Side-chain recognition between a minibinder and a DUF3331 protein

The target is a DUF3331 domain-containing protein from Burkholderia stagnalis: MLNFTESPIGDARRSTRKRADRVISPLRPQLFVTILEAGDDALLIRWVESGRCHYGEQRWRLRAAARPGRCAISGQPIAPGEPVFRPVLRPAPVNGDEMIRPASVPRAGVTRDPCGTG

The starting binder has 63 residues: PNALKRIIAYYIIIHFIYIVRYLKRRGMSRRTAMYLKIAMYDSLDEYLSEEEAEYWVRWIMRQ

The target site is mostly strand, with a nonpolar patch (L62, A64, P83 and P102), several arginines, and an acidic loop carrying D40 and D41. From the binder's second helix, M34, Y35, K37 and I38 cover the patch, Y41 hydrogen-bonds to target D41, and R30 lies against target R107. Binder D45 forms a salt bridge with target R61, as does binder E54, in the third helix, with target R59.

All structures and effects on binding described here are computed, not measured. Each trial edits the template, the best binder so far, and is compared with it.

If the binder is edited by M34→F and Y41→R, it is predicted to bind far less strongly. No reliable pose emerges. Phenylalanine may be too bulky where methionine fits against target L62, P83 and P102, and arginine would bring positive charge near target R61, so either edit could be responsible.

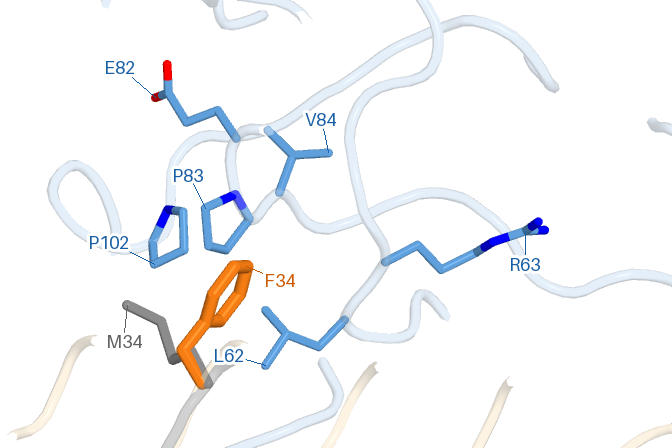
M34→F overlaid on the template pose, with the old side chain gray, the new one orange, and target residues including L62, P83 and P102 blue. Throughout, dashed lines are the polar contacts of just the one model drawn; the text counts only contacts that most of the models share.

With I38→L and E54→N, predicted affinity decreases sharply, and the binder's placement becomes uncertain. Leucine branches differently from the isoleucine resting on target L62, R63, A64 and P83, while asparagine lacks the charge that pairs with target R59. The two effects cannot be separated.

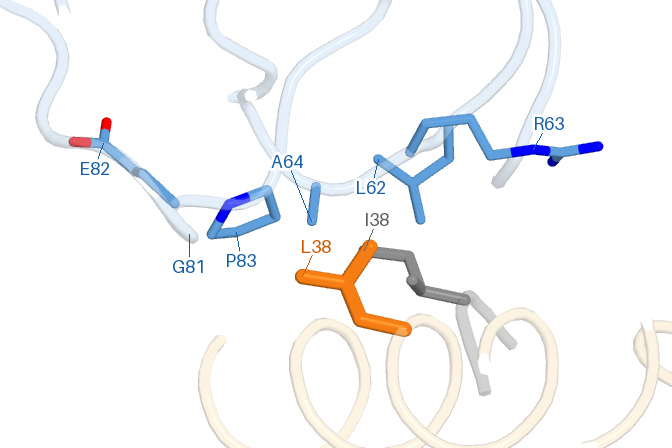
I38→L beside target L62, R63, A64 and P83.

After E50→M, modelled binding moves upward. In the third helix, glutamate only grazes target R59, V88 and R90, whereas methionine settles against V88. A flexible nonpolar chain plausibly suits that valine better. M50 enters the template.

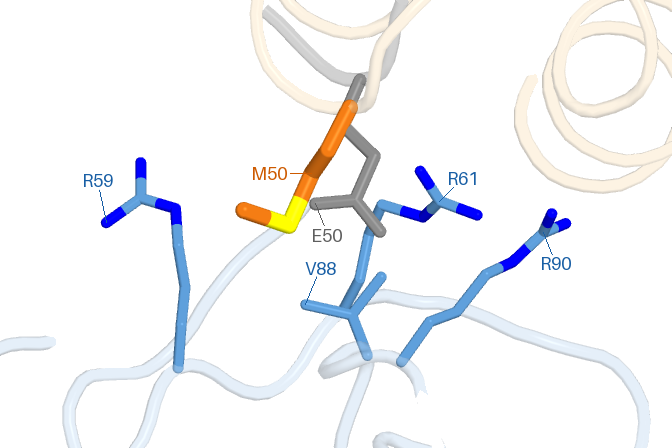
E50→M with target R59, V88 and R90.

The pair Y35→L and M50→E is predicted to reduce affinity greatly. Leucine still touches target P83, glutamate still touches target V88, and binder K37 gains contact with target D41, so the contacts explain little. The loss exceeds the earlier gain from M50, suggesting that removing the tyrosine also costs something.

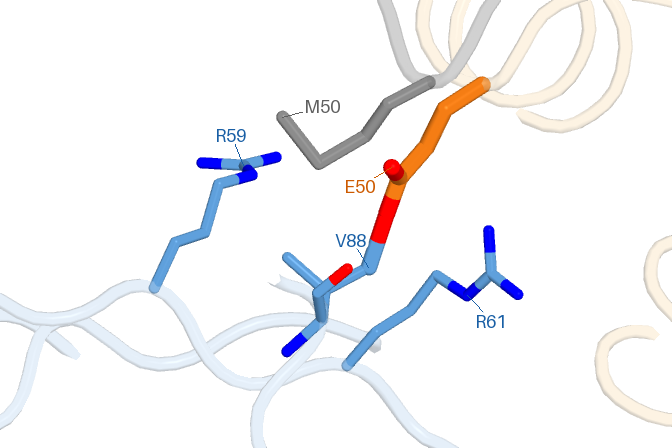
M50→E with target R59, R61 and V88.

I38→S greatly weakens predicted binding and leaves no dependable pose. Small, polar serine probably cannot fill the space isoleucine occupies among target L62, R63, A64 and P83. As a lone edit, it points to binder I38 as an anchor.

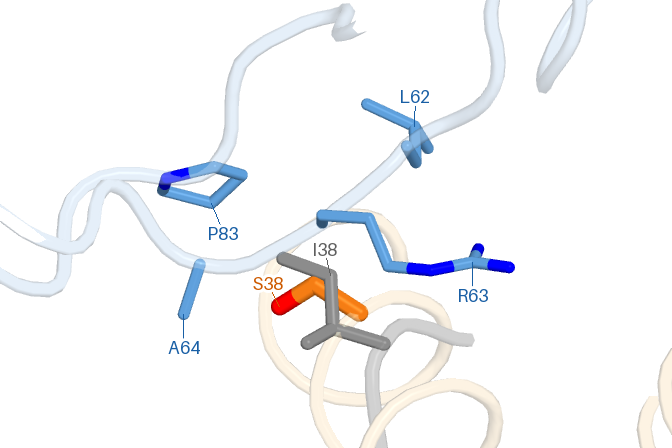
I38→S among target L62, R63, A64 and P83.

If the template takes D45→E and E54→V, it is expected to bind much less strongly. The pose shifts, although E45 keeps the salt bridge to target R61. Valine leans on that same arginine but cannot replace the bridge to target R59, a plausible source of the loss.

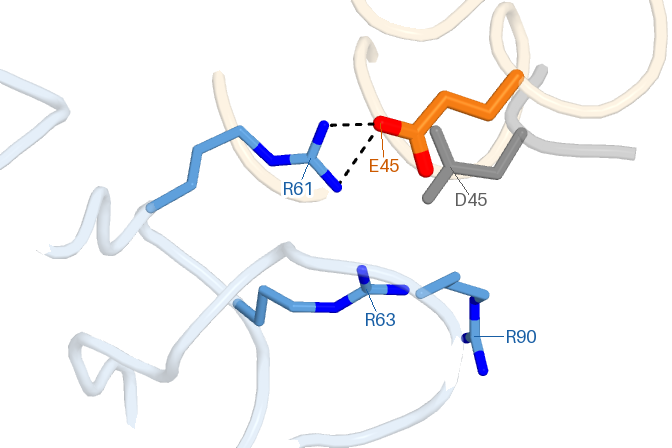
D45→E near target R61, R63 and R90.

With K37→N and D45→Y, computed affinity falls far below the template's, and no clear pose is found. Asparagine offers less hydrocarbon than lysine to lay against target L62, and tyrosine puts a neutral ring where an acid pairs with target R61.

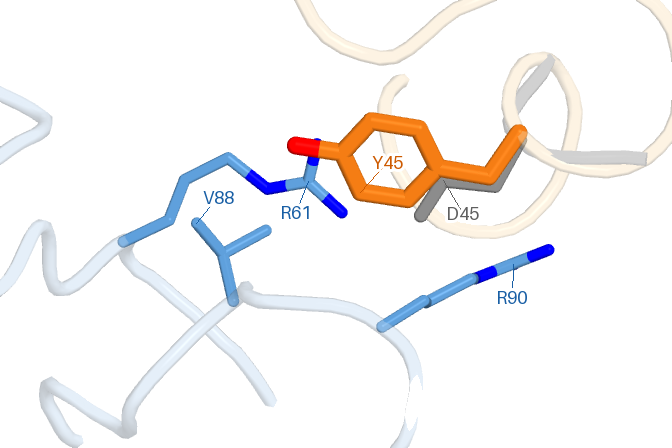
D45→Y overlaid on the template pose, near target R61, V88 and R90.

After R30→D and R58→Y, modelled binding moves steeply downward. Binder position 30 loses touch with target R107, and position 58 trades a salt bridge with target D41 for a glancing contact with target D40. The pose shifts and binder K37 meets target D41, apparently without compensating.

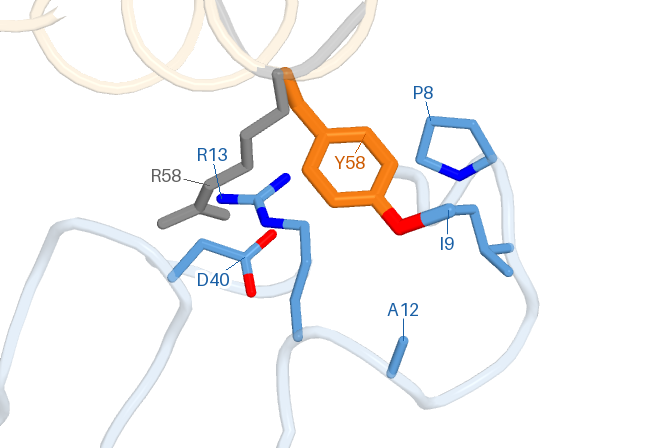
R58→Y with the old binder overlaid on the new pose, near target I9, A12, R13 and D40.

R30→Y alone is predicted to be an affinity-reducing edit. Arginine sits close to the like charge of target R107, while tyrosine finds no lasting partner. Removing a repulsion might be expected to help, so charge alone does not explain this result.

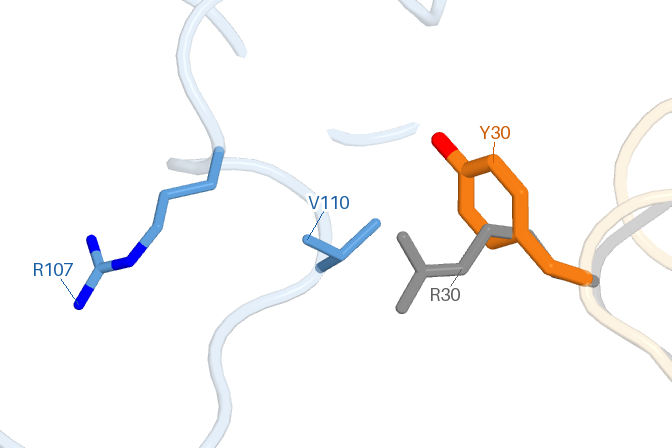
R30→Y with target R107 and V110.

Together, I38→Q and R58→Y severely weaken computed binding, leaving the pose unresolved. Glutamine would bring a polar amide onto the target's nonpolar patch, and tyrosine cannot reproduce the arginine's salt bridge with target D41. Both may contribute.

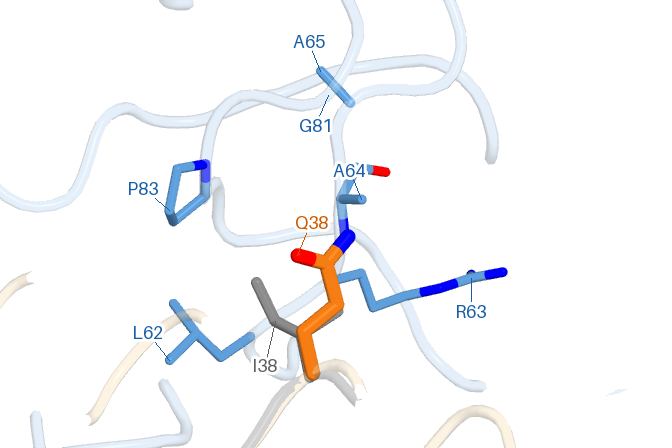
I38→Q overlaid on the template pose, beside target L62, A64 and P83.

If the binder carries D45→A, it is predicted to bind far less strongly, and it can no longer be placed reliably. Alanine favors helices but has no carboxylate for target R61, which suggests that this ion pair is a main support of the interface.

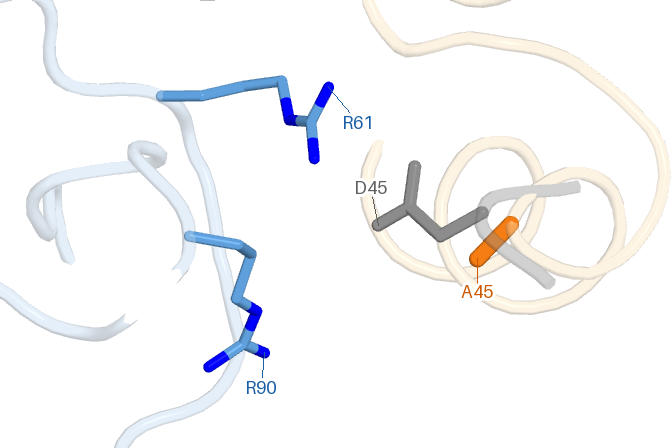
D45→A with target R61 and R90.

With Y41→T, expected affinity drops sharply and no convincing pose remains. Tyrosine lies against target D41 and R61 and hydrogen-bonds to the aspartate. Threonine also has a hydroxyl, but probably lacks the reach and broad face needed to do both jobs.

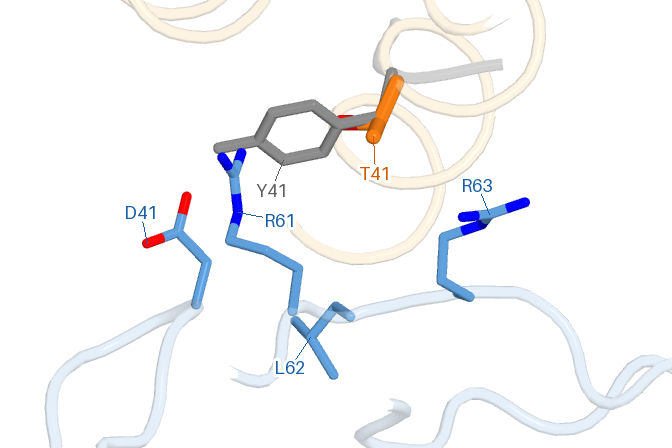
Y41→T with target D41, R61, L62 and R63.

After T32→E and K37→I, predicted binding rises. The pose shifts, and where lysine touches only target L62, isoleucine also meets target D40 and D41. Binder position 32 makes no lasting contact before or after. Broader packing is thus the likelier explanation, though neither edit is tested alone. Both enter the template.

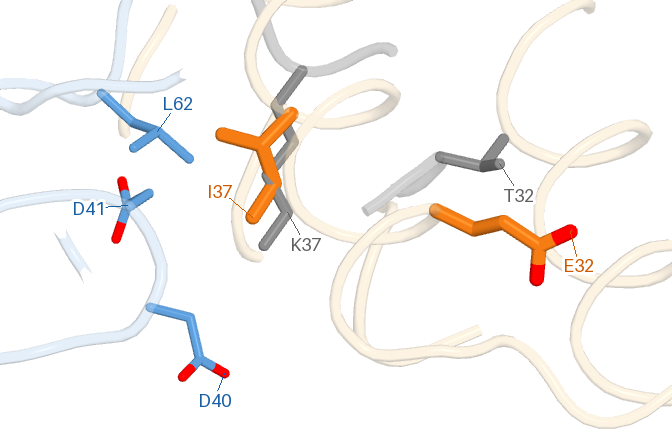
K37→I and T32→E, shown with target D40, D41 and L62.

E54→D is an affinity-reducing edit in the prediction. The shorter acid forms its salt bridge with target R61 instead of R59, while staying near the like charge of target D41. Since charge is conserved, reach appears to matter here.

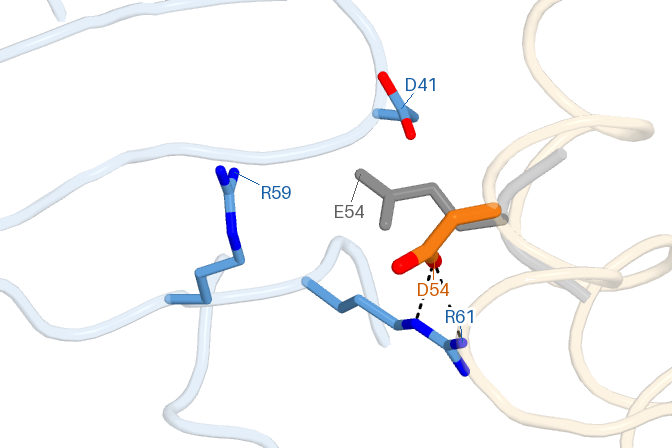
E54→D among target D41, R59 and R61.

Y35→T weakens modelled binding. Tyrosine rests on target P83, whereas threonine holds no steady contact. Aromatic faces often pair well with proline rings, and the short side chain probably cannot span the gap.

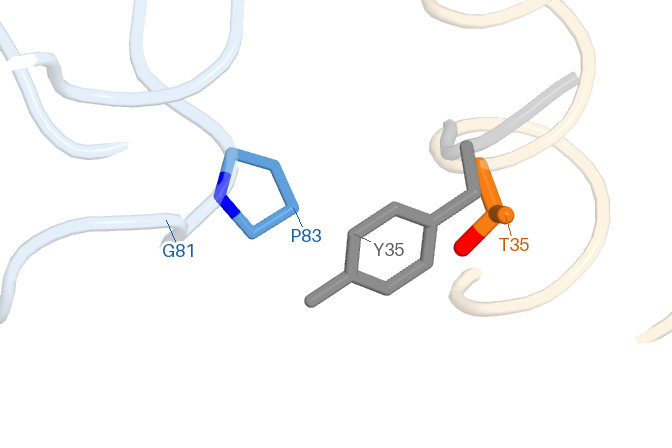
Y35→T near target G81 and P83.

If Y35→I and Y41→R are made together, the binder is expected to bind far less strongly. No trustworthy pose results. One lost ring covers target P83 and the other spans target D41 and R61. Arginine could attract that aspartate, but may be repelled by R61.

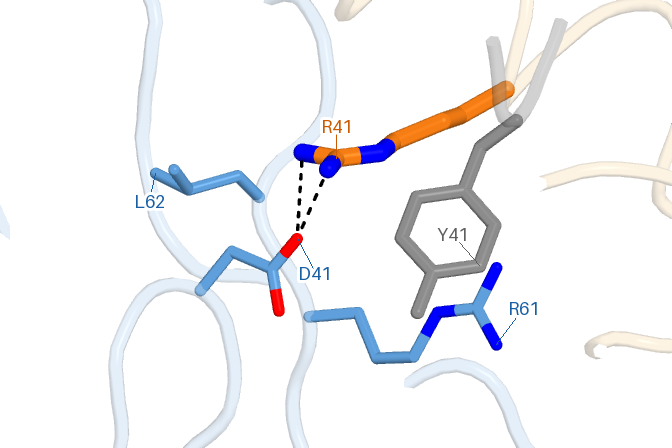
Y41→R with target D41, R61 and L62.

With M34→L and D45→G, computed affinity decreases greatly and the pose is uncertain. Glycine removes an acid that now bridges target R61 and R63, and may loosen the helix. That could suffice, so leucine's fit against target L62, P83 and P102 remains an open question.

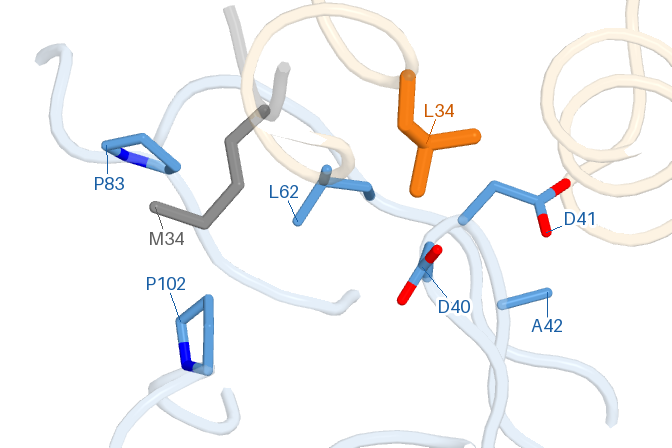
M34→L overlaid on the template pose, beside target L62, P83 and P102.

After M50→E and E54→W, predicted binding moves downward. Binder position 50 loses its backbone hydrogen bond to target R61 and most of its contact with target V88. Tryptophan gives up the bridge to target R59 and lies on R61. Binder Y41, perhaps displaced, leaves target D41 and R61 for R63.

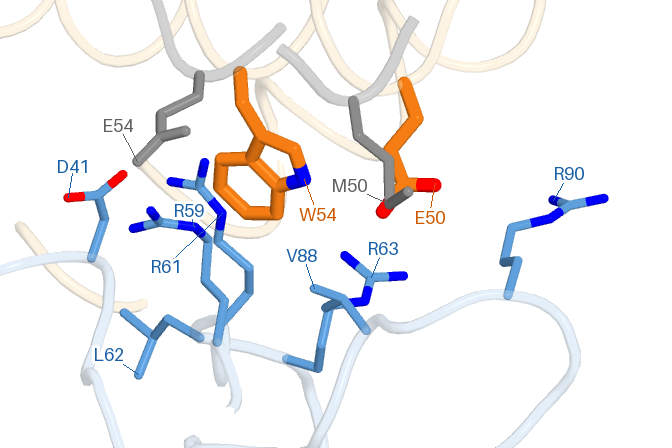
E54→W and M50→E with target D41, R59, R61 and V88.

The pair A33→R and D45→E is predicted to enhance affinity. Arginine brushes target D40, where alanine has no stable contact, and may add a loose electrostatic attraction. Glutamate keeps the bridge to target R61 but not the one to R63. These contacts do not clearly explain the gain or assign it to either edit. Both are kept.

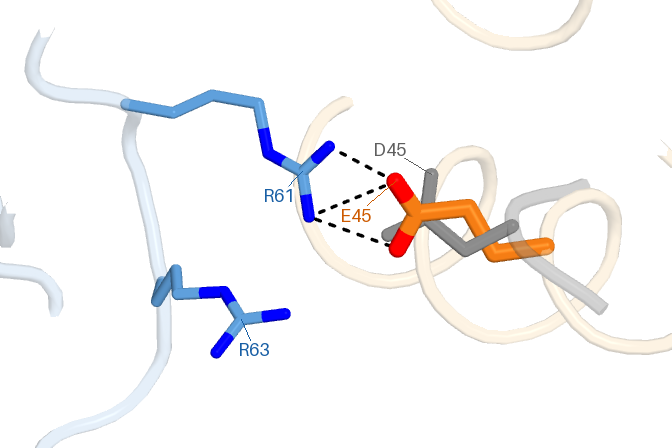
D45→E with target R61 and R63.

The best design carries T32→E, A33→R, K37→I, D45→E and E50→M, has a confidently modelled interface, and is predicted to bind far better than the starting binder: PNALKRIIAYYIIIHFIYIVRYLKRRGMSRRERMYLIIAMYDSLEEYLSMEEAEYWVRWIMRQ

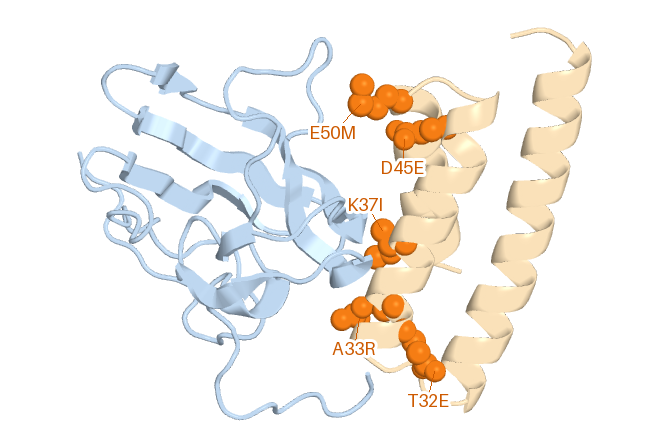
The whole final complex, with the target pale blue, the binder pale orange, and side chains that differ from the start as orange spheres.

Against this target, the predictions favor a helix that lays nonpolar side chains over target L62, A64, P83 and P102. Binder I38 is central, flanked by M34 and an aromatic ring at position 35. Binder position 41 favors tyrosine, which both packs and hydrogen-bonds, and position 45 calls for an acid facing target R61, with aspartate or glutamate serving according to context.

Around this core, the predictions favor methionine at binder position 50 against target V88 and, less certainly, isoleucine at 37 against the acidic loop and arginine at 58 paired with target D41. They also favor keeping binder R30 and E54, although both sit near like charges and E54 no longer bridges target R59 in the final complex. The edits to avoid are those that put a polar residue at binder position 38, take the ring from 35 or 41, remove the charge at 45, or shorten the acid at 54.